Designing a Minibinder Against RuvC

The site on the crossover junction endodeoxyribonuclease RuvC, from the Terrabacteria group, posed a mixed chemical problem. An exposed strand offered backbone hydrogen bonds, while the helix and loop beside it presented nonpolar patches among polar and charged groups. A binder covering such a surface must compensate for the water it displaces.

Target sequence: MAPDAGQADTRPRAPPCPRPHPIKHRFGMPRGGCYNAAQLMKCIIGIDPGLQCTGYGVVRTDGRDCTLLDGGVVRTDPEGPLALRLQTIHTGIMEVMREHSPEIAVVEQLYAKYHHPHTAMLMGHARGVIYLAAAACSVDVVAYEASMVKKALTGHGRASKSQVGRMVCHLLGLKEPPEPEDVTDALALAICHSRPVFASGAEAIHPAIAAAMQRGNRRH

Starting 68-residue binder: MAEEERLIRASLEGIRSMRLTAEGSETPDGLVEFRQELELANGNIVEFDRYRTPEAFEEYLRRLEALQ

Predicted structure:
Amino acid sequence: MAPDAGQADTRPRAPPCPRPHPIKHRFGMPRGGCYNAAQLMKCIIGIDPGLQCTGYGVVRTDGRDCTLLDGGVVRTDPEGPLALRLQTIHTGIMEVMREHSPEIAVVEQLYAKYHHPHTAMLMGHARGVIYLAAAACSVDVVAYEASMVKKALTGHGRASKSQVGRMVCHLLGLKEPPEPEDVTDALALAICHSRPVFASGAEAIHPAIAAAMQRGNRRH
Amino acid sequence: MAEEERLIRASLEGIRSMRLTAEGSETPDGLVEFRQELELANGNIVEFDRYRTPEAFEEYLRRLEALQ
């Protein structure tokens, strides 16, 4: 039985497939180190780990503007054995990385709030195979806390998911966020790293505004 | 990239086959939304729901056909 994509796809989920497609060279003619890096576009993959649904988003950037190249989710069968679900995530993410040859993979940093028993364990498993996939593709991994991603996209570390989603759409020229939300979350991670000012964490805010915010903070 | 290199990669990774849904569908933003499945040698299925530009989707289809 094949996995089905909602009402648009009524086929039963079945295990059929062709071999992997290494169609990455049209976008990334060899990234040879012989070019001036300041003139080259960078390719960044953001990954939102999840045992049932792992989102990814691939953007190309010159450090200011981002273009969506690819986005989607890798789904696993919630009734399947854990080992096969992890293999699905690992192989799926490796396929995306091989297609796009990203310079870096961006994930959300784990935080203490993930200490719920089973959820934290399963998240660790999903992250583990994603790191392994990145290593197999020689792709470095960086991690950002959720607040850093929100601040990079909206200027505020406590922005709502909808505010982040609207900024993702604005920055990529989309009318609506891709579905499911895991894709939008993954794109937000990639965009966060694409902005060198926000990658350093320093400069979204005018100094006068930053000073006012700090005075308000302390005065409470 | 040569077809032989692709076949060697497929063999080493245990991927038996790959297929797409019968048709991609266009989103309101002009992206193509489609489903891709990879069947692994042990019968496990890797399932994607994906988005990309029409140009990138057409190029992918052309290369997939060339591998037939």

All structures and binding outcomes described here were computed rather than measured.

In the starting model, the binder's fourth strand paired with target G71, V73 and R75, and several of its side chains reached the neighbouring helix. Each mutant was made from, and compared with, the best design so far, called the parent sequence. Every change was in the binder.

When R16I/G43L was made, the binder was predicted to bind far worse. Neither original residue had a steady contact with the target, and the mutant could not be placed reliably, so the contacts offered no explanation. Glycine may have allowed a turn into the fourth strand that leucine disfavoured.

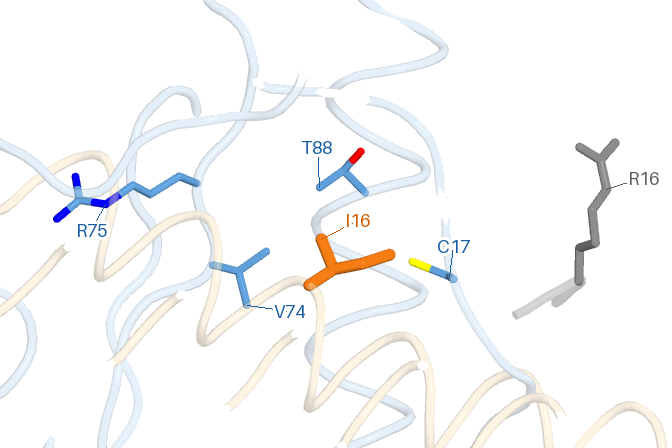
R16I on the parent's pose, with the old side chain gray, the new one orange and target C17, V74, R75 and T88 blue. These views use one predicted model apiece and draw its polar contacts as dashes; only those that persist from model to model count as bonds in the text.

Against the parent sequence, E3D/V46P lost heavily on predicted binding. Binder E3 had no lasting partner, whereas V46 had rested against target T88 and T91. No dependable complex emerged, perhaps because proline, which lacks an amide hydrogen, distorted the pairing strand.

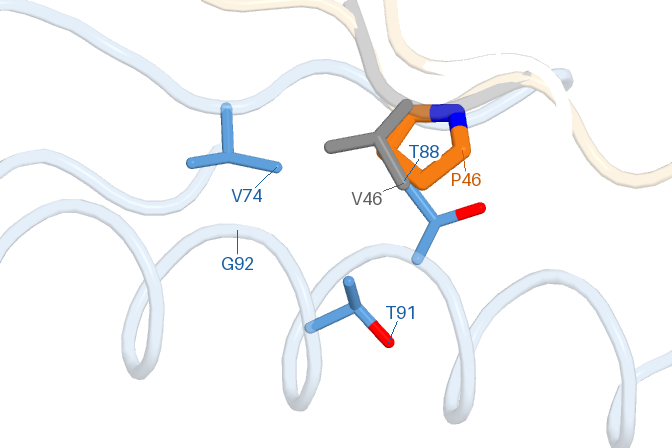
V46P on the parent's pose, near target V74, T88, T91 and G92.

R19Q/N44S likely made the design a looser binder. Binder position 19 engaged the target in neither form. N44 had hydrogen-bonded to target Q87, T88 and the L84 backbone, but the shorter serine only grazed L84. The binder shifted, bringing its L12 against target M94, which apparently did not repay the lost bonds.

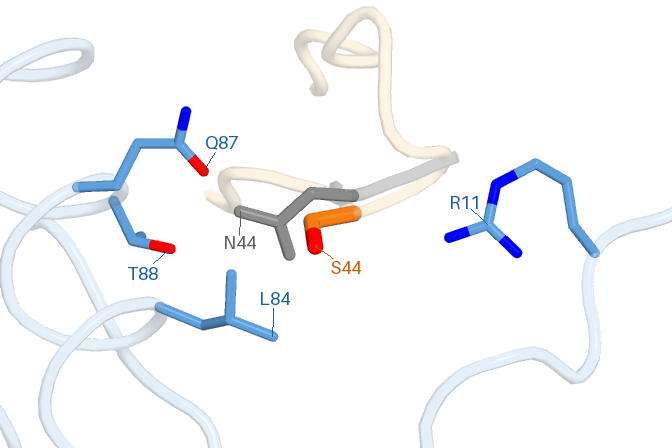
N44S beside target L84, Q87 and T88.

For the E3P/R52L mutant, the modelled interface bound better, and both changes were kept. Binder R52, at the end of the fourth strand, had formed salt bridges with target D70 and E99; leucine retained only the packing against D70. As the pose shifted, binder I15 met target E95, binder D29 bonded to the target E176 backbone, and binder D49 settled against target R75. These gains may have outweighed the bridges, although P3, which had no steady contact, could have contributed indirectly.

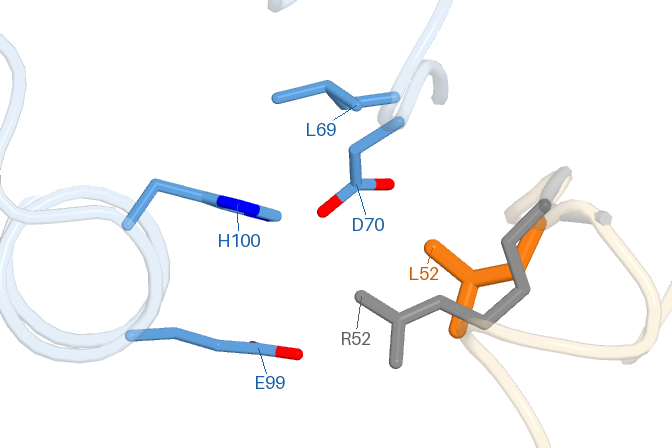
R52L beside target L69, D70, E99 and H100.

For this new parent sequence, P28I/N44M was predicted to hinder binding severely. Binder P28 had leaned on target E176 from a loop, and N44 had bonded to target L84, Q87 and T88. The mutant's placement was uncertain. Methionine could not reproduce the amide's hydrogen bonds, a plausible cause, though the loop change was not excluded.

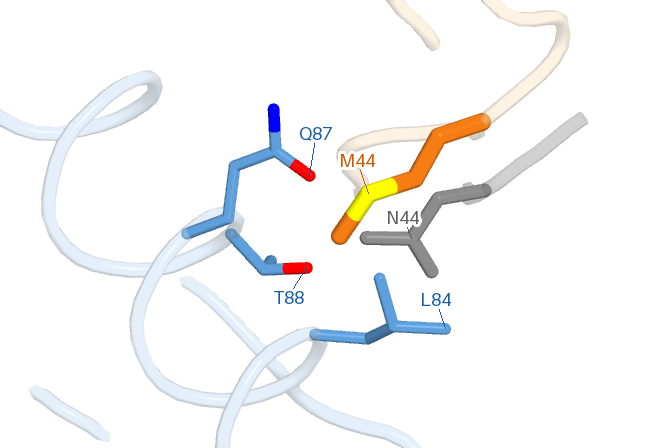
N44M beside target L84, Q87 and T88.

With F48V/R50Q, predicted binding weakened sharply. From the pairing strand, binder F48 had covered target Y56, V74, G92 and V96, while R50 had hydrogen-bonded to target Y56 and formed salt bridges with D70 and E99. No trustworthy arrangement was found, and either the lost bulk or the lost charge could have been responsible.

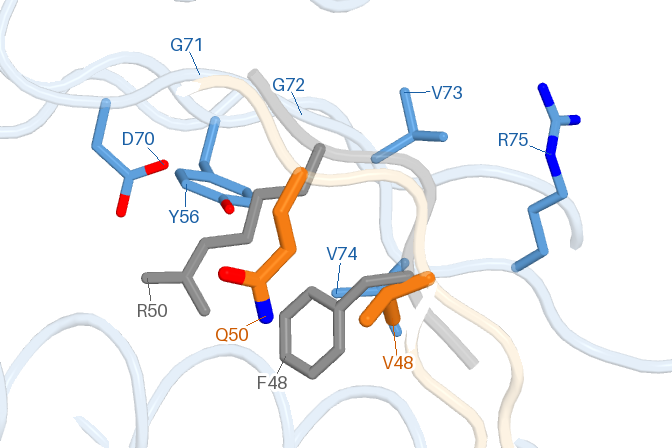
F48V/R50Q on the parent's pose, near target Y56, D70 and V74.

When D49E/R50P was made, the binder was expected to bind much worse. Binder D49 had paired with the target V73 backbone and formed a salt bridge with R75. Glutamate preserved that charge, but proline removed the neighbouring arginine and probably disturbed the strand. The model gave no clear binding mode to confirm this.

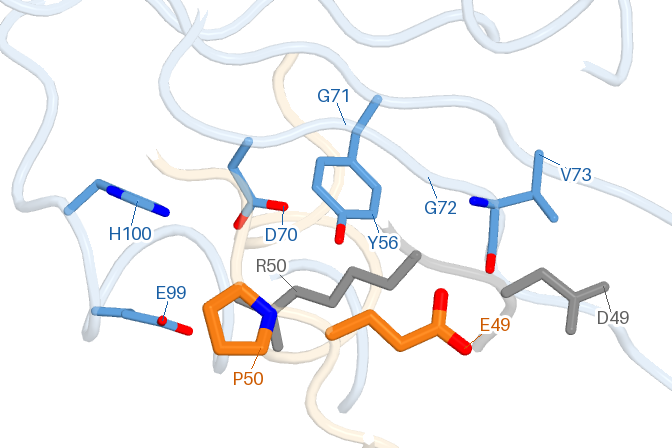
D49E/R50P on the parent's pose, near target Y56, D70, V73 and E99.

Against the parent sequence, R50E/Y51F likely lost on binding by a wide margin. Binder Y51 had lain against target P178 and E179 and bonded to the E179 backbone. Phenylalanine lacked its hydroxyl, and glutamate at position 50 would have faced the target's acidic D70 and E99. Repulsion was a reasonable inference, although the mutant's position remained unresolved.

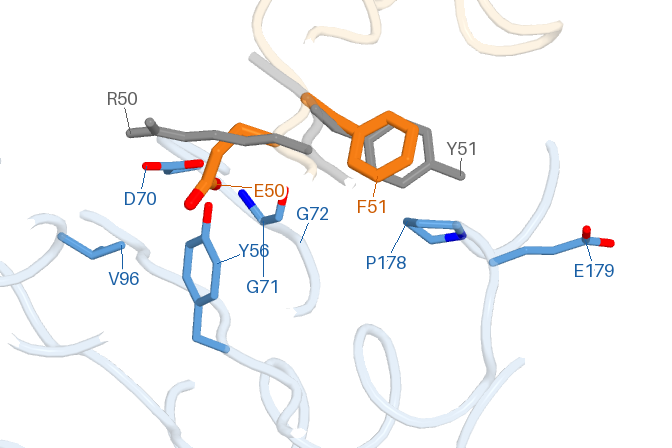
R50E/Y51F on the parent's pose, near target Y56, D70, P178 and E179.

E47R/R50N likely made the design a far looser binder. Binder E47 had held target R75 through backbone atoms, which arginine could also supply. Suspicion therefore fell on the short, neutral asparagine replacing R50, though there was no credible complex to inspect.

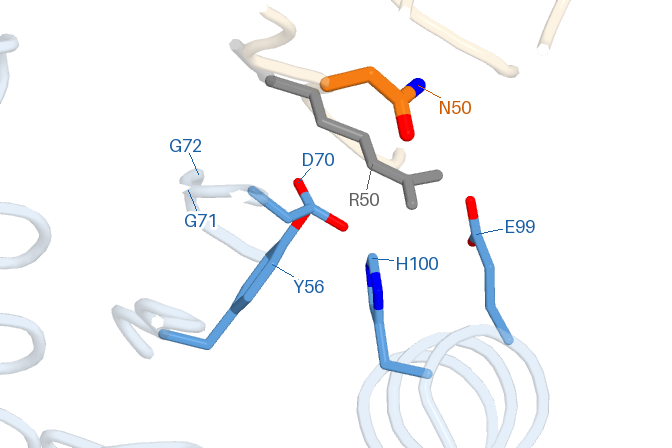
R50N on the parent's pose, near target Y56, D70 and E99.

For the P28M/Y51N mutant, the computed interface bound far worse. Binder M28 lay against target K175 and E176. N51 kept the backbone pairing with target G71 and added another bond there, but no longer reached P178 or E179. This suggested that the long aromatic side chain had mattered as a link to the target loop.

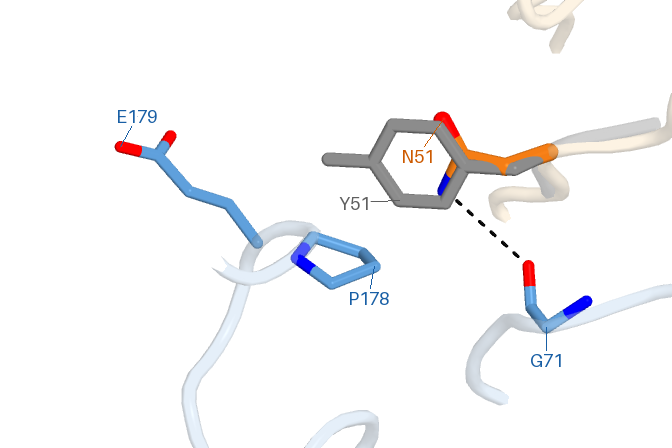
Y51N beside target G71, P178 and E179.

For this binder, L12Q/F48M helped predicted binding, and the mutant became the parent sequence. Binder position 12 only brushed target E95 before and after. M48 kept the contacts with target Y56, V74 and G92 but not V96, so a flexible nonpolar chain seemed to fit this patch. Binder Y60 gained a hydrogen bond to target E95 and binder E13 packed against target R98, while the losses included binder I45's backbone bond to target T88. Neither change could be credited alone.

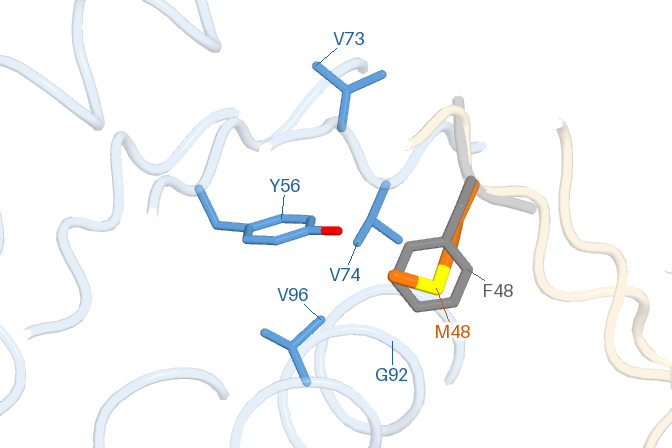
F48M beside target Y56, V74, G92 and V96.

With L31D/L40I, modelled binding weakened greatly. In the third strand, binder I40 still touched target Q87 and T91, as leucine had. In the loop, however, D31 gave up L31's packing against target L68, probably because a carboxylate suited that nonpolar surface poorly. Binder Y51 and Y60 also lost their hydrogen bonds to target E179 and E95, respectively.

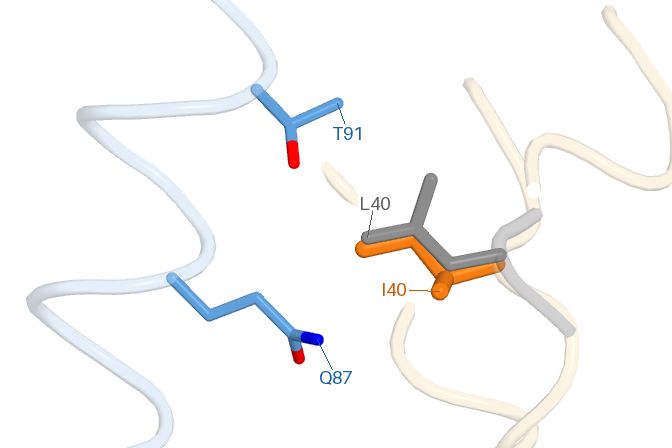
L40I near target Q87 and T91, with the parent laid onto the mutant's pose.

When R50I/T53F was made, the binder was predicted to bind far less well. Isoleucine could replace none of the arginine's polar bonds, and phenylalanine added bulk where binder T53 had merely skimmed target L68 and L69. Either might have explained why the model could not settle on a complex.

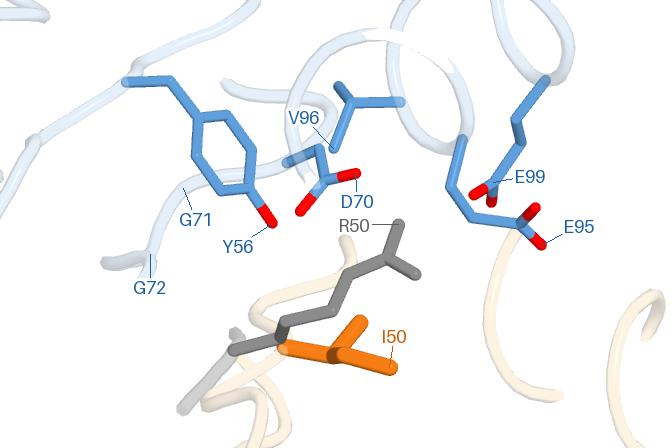
R50I on the parent's pose, near target Y56, D70 and E99.

Against the parent sequence, M18Y/P28S likely won on binding, and both changes were carried forward. In the second strand, binder M18 had scarcely reached target E95, whereas tyrosine packed against it and formed a hydrogen bond. Binder P28 had only brushed target K175; serine bonded to it through the backbone and also hydrogen-bonded to E176. Together these gains appeared to outweigh a lost salt bridge between binder E13 and target R98.

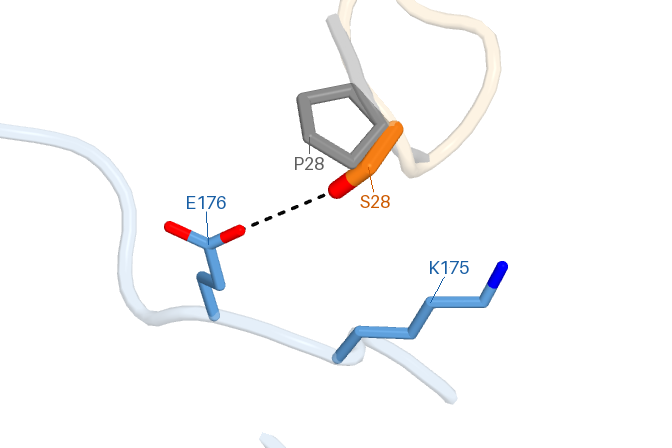
P28S near target K175 and E176, with the parent laid onto the mutant's pose.

E47R/D49S likely made the binder neither tighter nor looser, and the parent sequence was retained. Both positions kept their backbone pairing, with target R75 and V73 respectively, although S49 lost the salt bridge to R75. The backbone seemed to matter more here than the side-chain charges.

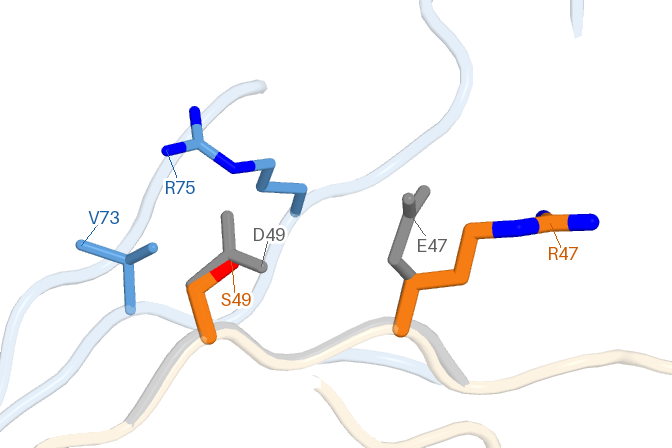
E47R/D49S beside target V73 and R75.

The best design overall carried E3P/L12Q/M18Y/P28S/F48M/R52L. It was predicted to bind far better than the starting binder, and its interface was modelled with confidence.

Final sequence: MAPEERLIRASQEGIRSYRLTAEGSETSDGLVEFRQELELANGNIVEMDRYLTPEAFEEYLRRLEALQ

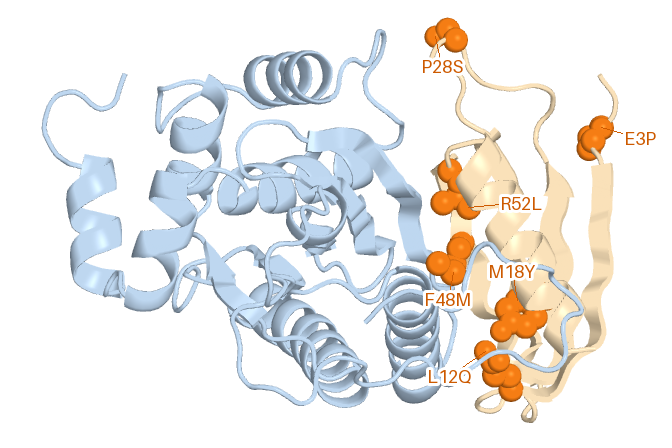
The final complex, with the target pale blue, the binder pale orange and the side chains that differ from the start as orange spheres.

The predictions favoured a binder strand paired through positions 47, 49 and 51 with target R75, V73 and G71. Along that strand they favoured asparagine at 44 for target Q87 and T88, valine at 46, a sizeable nonpolar residue at 48, arginine at 50 for target Y56, D70 and E99, and tyrosine at 51 for the target loop. Leucine served at 52. Around this core, the preferred binder had leucine at 31 against target L68, tyrosines at 18 and 60 for target E95, and small polar residues at 28 and 29 for target K175 and E176. Although the changes were tested only in pairs, the predictions argued against proline in the pairing strand, an acid at 31, a short side chain at 51, and replacement of binder N44 or R50.